Designing a minibinder against an MbtH family protein

The site on this target, an MbtH family NRPS accessory protein from Nisaea, posed a problem of mixed chemistry. Tryptophans, prolines and a methionine lay among charged side chains and exposed backbone groups, so a binder had to cover nonpolar surface without leaving polar atoms buried and unpaired.

The target sequence was: MSETSPGQTDTPAATHQVLVNEEEQYCVWPAGKPVPAGWESVFSGTHEACTAHVEEVWTDMRPKSVRG

The starting minibinder, 94 residues long, was: SNRLLLRLQFIMEEKLTELGKDESLSVKDIERELTNLARDYVKKYRKELGVEKVRVKVRRNKKEGYYIATVYLTYLEDGREEPIQFPVPDPNNQ

Here is the predicted structure of the unmutated complex.
Amino acid sequence: MSETSPGQTDTPAATHQVLVNEEEQYCVWPAGKPVPAGWESVFSGTHEACTAHVEEVWTDMRPKSVRG
Amino acid sequence: SNRLLLRLQFIMEEKLTELGKDESLSVKDIERELTNLARDYVKKYRKELGVEKVRVKVRRNKKEGYYIATVYLTYLEDGREEPIQFPVPDPNNQ
Repeated sequence: MSETSPGQTDTPAATHQVLVNEEEQYCVWPAGKPVPAGWESVFSGTHEACTAHVEEVWTDMRPKSVRG
Repeated sequence: SNRLLLRLQFIMEEKLTELGKDESLSVKDIERELTNLARDYVKKYRKELGVEKVRVKVRRNKKEGYYIATVYLTYLEDGREEPIQFPVPDPNNQ
């Protein structure tokens, strides 16, 4: 198994992370910055990877407390 | 669509960071600028978003070194107002 290959497995350093709050709302946050109170880190990657992750998992942007 | 709302959030995150660098702007000034930006965006994508109105509230947590933005969206379908909230690092945090 190769640890690197062209264009795919040469993973850049994680520069960003995805945060979630208790209302299941998401944001993209710099990797080196302290996480704000009330938010938890659930994914790390490049800015593009974090953005794509948020788009994939945050399908209902209403706060959790108002969702049925 | 959800992607258009996420794009708005990311645009606002970037704008808030830029505005936060200007120490002459109050939180109310930043709030006004973000509200204007959000209103123009919602007006442009009104049908796609299904949103009639938007307002923005901004708070600064100087102790913890970040801003919190809350975007209140009023939906066309039922007039319900629902918020989106996100933090932005304070660029002037010590």

All structures and effects on binding described here were computed, and none has been tested by experiment. Each design was made from the best one so far, the incumbent, and compared with it.

The first design carried L5V, in the binder's first helix, where Leu5 rested against target Met61. Predicted binding was essentially unchanged, and the starting design stayed. Valine still reached Met61, suggesting that leucine's extra length added little.

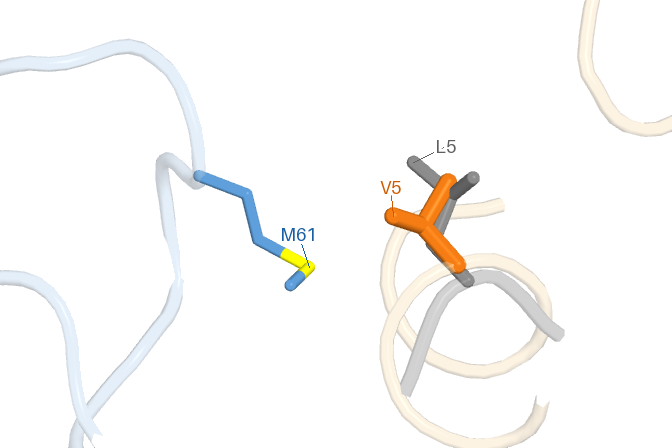
L5V beside target Met61, with the old side chain in gray, the new one in orange and the target in blue. The close-ups each come from a single predicted structure, whose polar contacts are dashed; the text counts only contacts that most of the models share.

P87L replaced a proline in the binder's third strand that lay against target Cys27, Trp29, Pro36 and Trp39. It scored below the incumbent. Leucine kept the tryptophans and Pro36 but lost Cys27, perhaps because its longer side chain fitted this aromatic patch awkwardly.

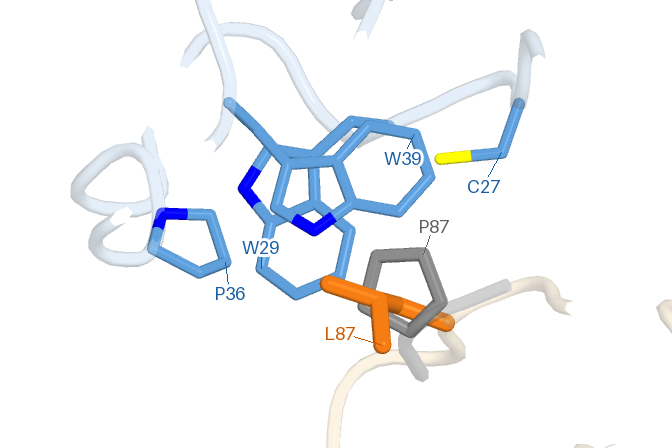
P87L among target Cys27, Trp29, Pro36 and Trp39.

Further along that strand, P89M changed a proline touching target Trp29, Pro30 and Lys33. The prediction came out level, and the mutation was set aside. Methionine met the same residues, apparently finding no use for its reach.

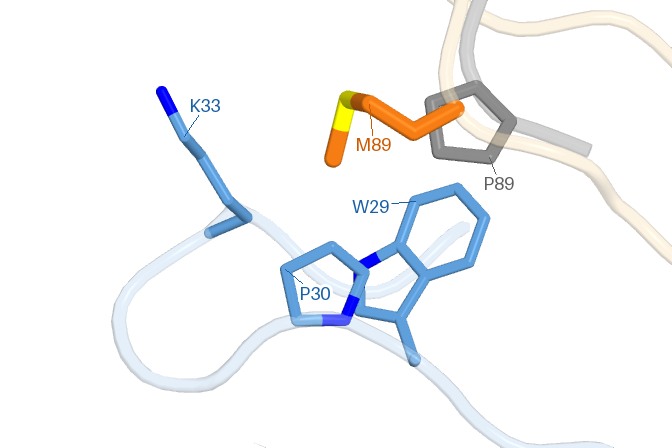
P89M with target Trp29, Pro30 and Lys33.

V88W put a tryptophan where binder Val88 only grazed target Trp29. This was a poorer predicted binder. The modelled pose was too uncertain to assign new contacts, so trouble accommodating the bulky indole was only a guess.

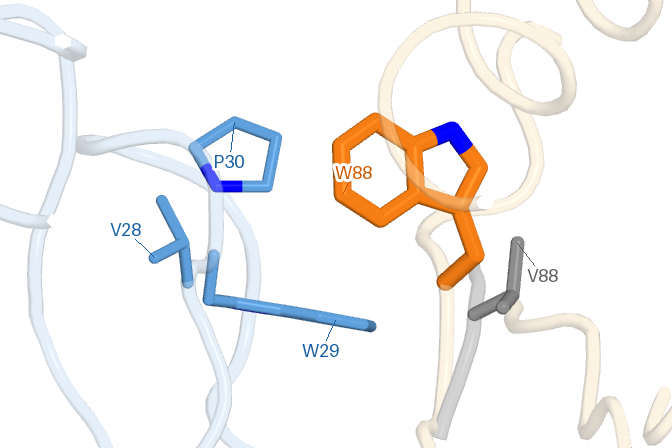
V88W near target Val28, Trp29 and Pro30.

Binder Gln85, changed by Q85F, had made glancing contact with target Asn21, Gln25 and Trp39. Predicted affinity hardly moved, and the incumbent stood. Phenylalanine settled against Gln25 and Trp39, but binder Pro83 lost its backbone hydrogen bond to target Gln25, and the gain and loss may have cancelled.

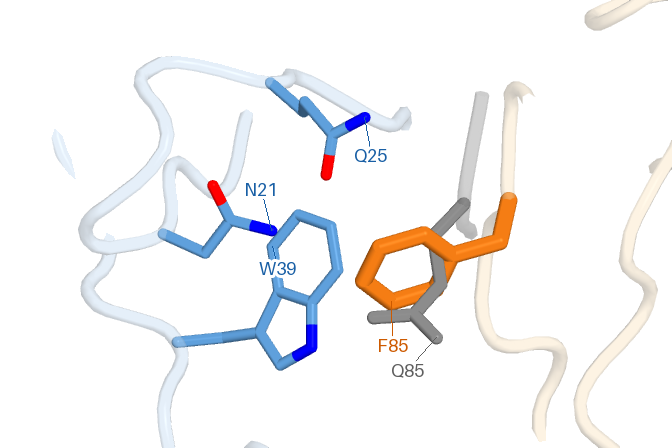
Q85F with target Asn21, Gln25 and Trp39.

E82Y exchanged a third-strand glutamate that leaned on target Arg62. It came out ahead in the prediction and became the incumbent. Tyrosine retained Arg62 and extended to target Pro63 and Val66, while binder Ile84 gained contact with target Trp58. An aromatic ring can lie along an arginine and cover its nonpolar neighbors too, which probably suited this patch better than a negative charge.

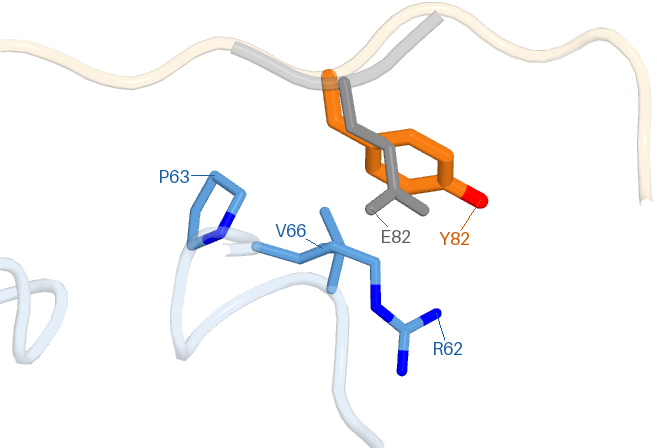
E82Y beside target Arg62, Pro63 and Val66.

With E82Y in place, Y66M altered a tyrosine in the binder's second strand that touched target Pro36. The design scored about even and was not kept. Methionine contacted target Trp29 as well as Pro36, possibly just making up for the missing ring.

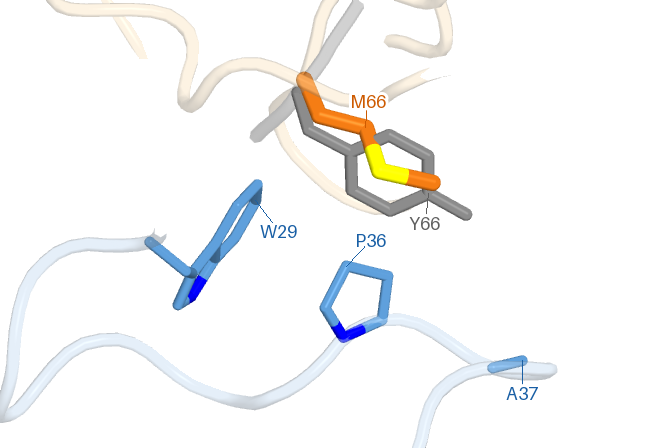
Y66M near target Trp29, Pro36 and Ala37.

P87V returned to the binder proline lying against target Cys27, Trp29, Pro36 and Trp39. Predicted affinity increased, and the mutation joined E82Y in the incumbent. Valine touched Trp29, Pro36 and Trp39, and binder Tyr66 now reached target Trp29. Leucine had touched the same residues, so the difference probably lay in shape: valine is compact and beta-branched, and sits readily in a strand.

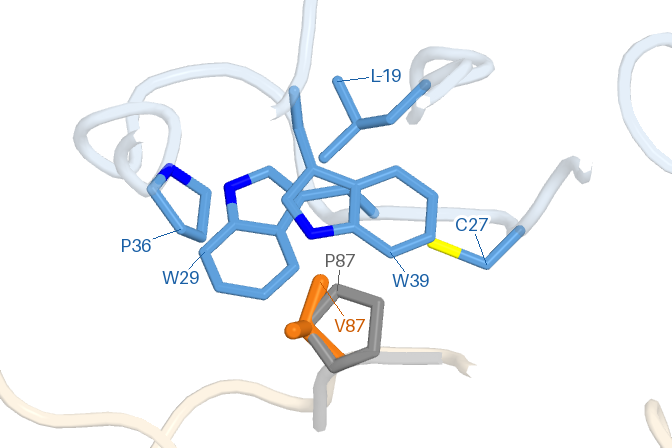
P87V among target Leu19, Cys27, Trp29, Pro36 and Trp39.

P83I replaced a binder proline that sat against target Pro63 and made a backbone hydrogen bond to target Gln25. The mutation was predicted to weaken binding. Isoleucine preserved the hydrogen bond but lost Pro63. Binder Ile84 also left target Trp58, binder Phe10 left target Val28, and a salt bridge from binder Arg3 to target Glu55 disappeared. The proline's rigid ring may have helped seat the wider interface.

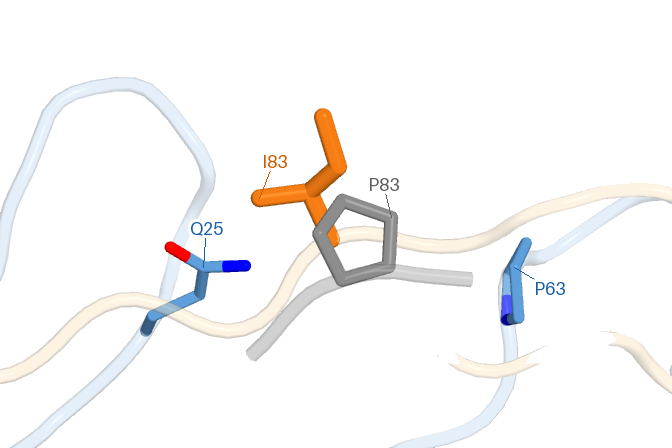
P83I with target Gln25 and Pro63.

Q9H+P89A changed both helix and strand. Binder Gln9 had hydrogen-bonded to the backbone of target Tyr26 and touched Trp58, while binder Pro89 met target Trp29, Pro30 and Lys33. The pair gave a better predicted binder, and both mutations were carried forward. His9 kept the glutamine's contacts and added target Met61, whereas Ala89 gave up Lys33. Binder Gln85 gained a backbone hydrogen bond to target Gln25, although binder Asn2, Arg3 and Phe10 lost their respective contacts with target Met61, Glu55 and Val28. Histidine's ability to hydrogen-bond while presenting a flat ring may have helped, but neither mutation was tried alone.

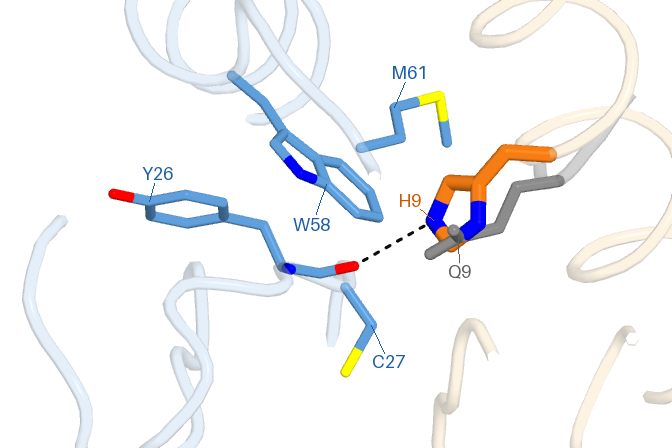
Q9H with target Tyr26, Cys27, Trp58 and Met61.

In I84N+Q85Y, the binder residues replaced were an isoleucine resting on target Trp58 and Met61 and a glutamine whose backbone bonded to target Gln25. The design scored far below the incumbent. Asn84 now made the bond to Gln25 and touched target Arg62, while Tyr85 took over Trp58 and Met61, as though the strand had slipped by a residue. Binder Phe86 and Val88 gained target Trp39 and Trp29, respectively, but binder Tyr82 lost Arg62, and binder Glu13 lost target Cys27 and its hydrogen bond to the Val28 backbone. Putting a polar residue at a hydrophobic position could have caused this, though the tyrosine may have contributed.

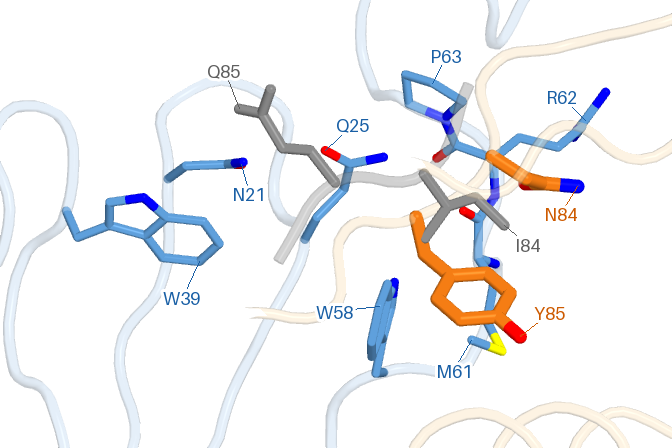
I84N+Q85Y with target Gln25, Trp39, Trp58, Met61 and Arg62.

Y82Q+P83L removed the binder tyrosine covering target Arg62, Pro63 and Val66, along with the proline that met target Gln25 and Pro63. Predicted affinity decreased. Gln82 touched Arg62 and hydrogen-bonded to the backbone of target Met61, and Leu83 kept only the backbone bond to Gln25. The binder's helix gained contacts, but its Tyr75, Ile84 and Gln85 parted from target Arg62, Met61 and Gln25, respectively. New hydrogen bonds apparently did not repay the lost ring packing, though the cost could not be divided between the mutations.

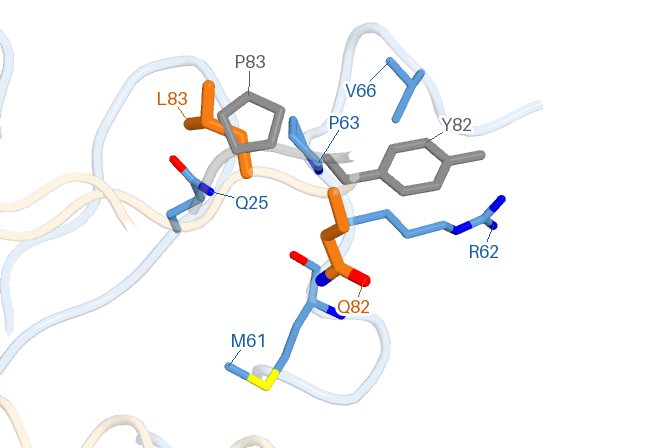
Y82Q+P83L with target Gln25, Met61, Arg62, Pro63 and Val66.

Q85A+A89F shortened the binder glutamine whose backbone bonded to target Gln25 and enlarged the alanine lying on target Trp29 and Pro30. It came out far behind in the prediction. The binder shifted on the target, leaving Ala85 just brushing target Met61 and Phe89 without a stable partner. Binder Asn2 gained backbone hydrogen bonds to target Thr59 and Met61, but binder His9 lost its bond to target Tyr26, and binder Leu6 and Glu13 left target Glu55 and Cys27. Either mutation, or the two together, could have driven the shift.

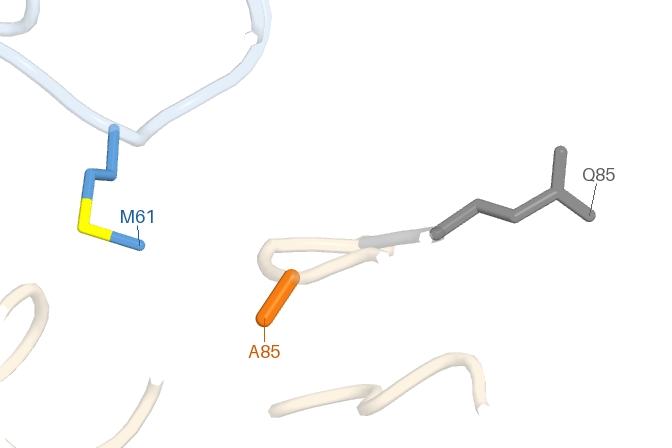
Q85A near target Met61, with the old binder laid onto the new pose.

V87L lengthened the binder valine nestled against target Trp29, Pro36 and Trp39. The result was a poorer predicted binder, even though leucine added target Cys27 and binder Asn93 gained a backbone hydrogen bond to target Lys33. The contacts did not explain the decline, but it agreed with the earlier result for leucine here.

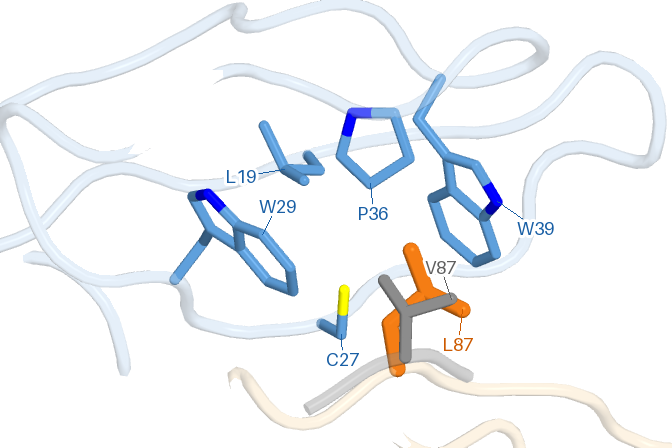
V87L among target Leu19, Cys27, Trp29, Pro36 and Trp39.

A89M extended the binder alanine touching target Trp29 and Pro30. Predicted binding stayed much the same, so alanine remained. Methionine recovered target Lys33, which suggested that this contact was worth little.

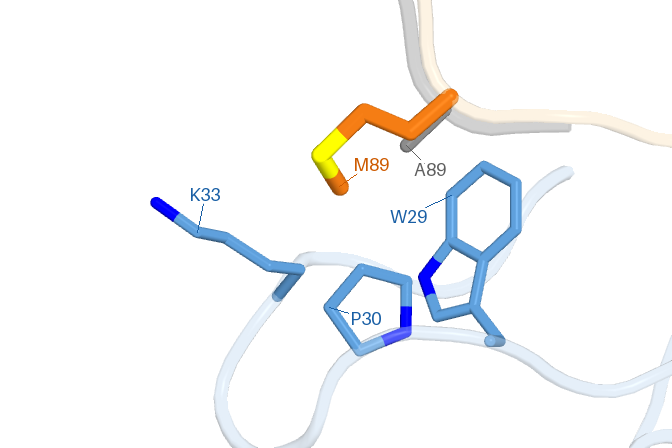
A89M with target Trp29, Pro30 and Lys33.

F10Q placed an amide where binder Phe10 lay across Thr51, Val54 and Glu55 of a target helix. It scored below the incumbent. Glutamine kept Thr51 and hydrogen-bonded to Glu55, and binder Arg3 regained its salt bridge to that glutamate, but Val54 was lost. These polar gains, which compete with water, probably could not replace the ring's packing.

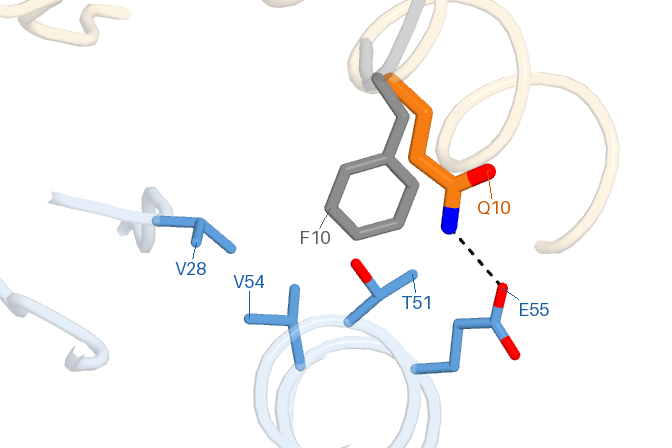
F10Q with target Val28, Thr51, Val54 and Glu55.

F10I substituted an aliphatic side chain for the same ring on target Thr51, Val54 and Glu55. Predicted affinity decreased sharply. Isoleucine touched Thr51 and Glu55 but also missed Val54. It offered none of glutamine's polar compensation, and beta-branching is less comfortable in a helix, which may explain the larger drop.

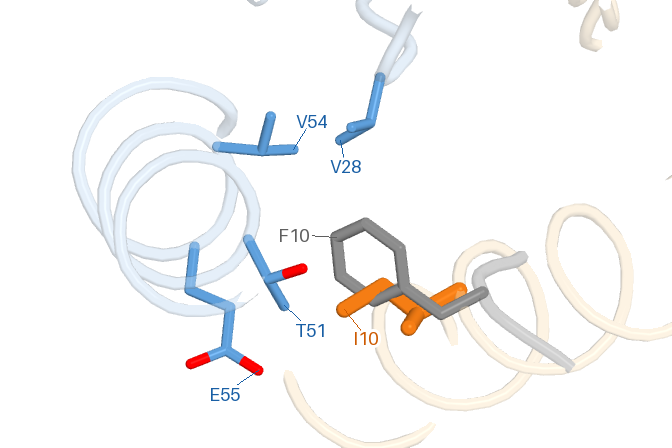
F10I with target Val28, Thr51, Val54 and Glu55.

The best design overall was Q9H+E82Y+P87V+P89A, a far better predicted binder than the start, with a confidently modelled interface.

Its sequence was: SNRLLLRLHFIMEEKLTELGKDESLSVKDIERELTNLARDYVKKYRKELGVEKVRVKVRRNKKEGYYIATVYLTYLEDGREYPIQFVVADPNNQ

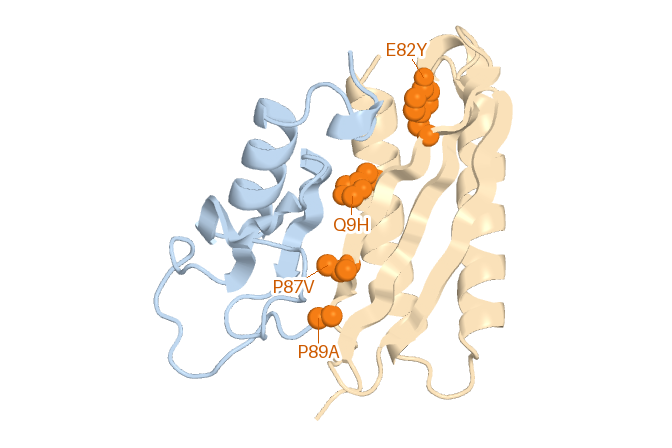
The final complex, with the target in pale blue, the binder in pale orange and the side chains that differ from the start as orange spheres.

Taken together, the predictions favored a binder that engaged this target mainly through a helix and a strand. On the helix, they favored the aromatic Phe10 over target Thr51, Val54 and Glu55, with a hydrogen-bonding residue such as His9 facing the backbone of target Tyr26. Binder Leu6 and, from the strand, Ile84 supplied hydrophobic cover for target Trp58 and Met61. Elsewhere on the strand, the preferred choices were tyrosine at 82 over target Arg62, Pro63 and Val66, proline at 83 against target Pro63, and a compact valine at 87 against target Trp29, Pro36 and Trp39, with backbone hydrogen bonds to target Gln25.

Binder positions 5 and 66 tolerated the substitutions tried, and alanine sufficed at 89. The predictions disfavored leucine at 87, tryptophan at 88, replacing Phe10 or Pro83, and the paired strand mutations that rearranged the interface, even when these brought new contacts.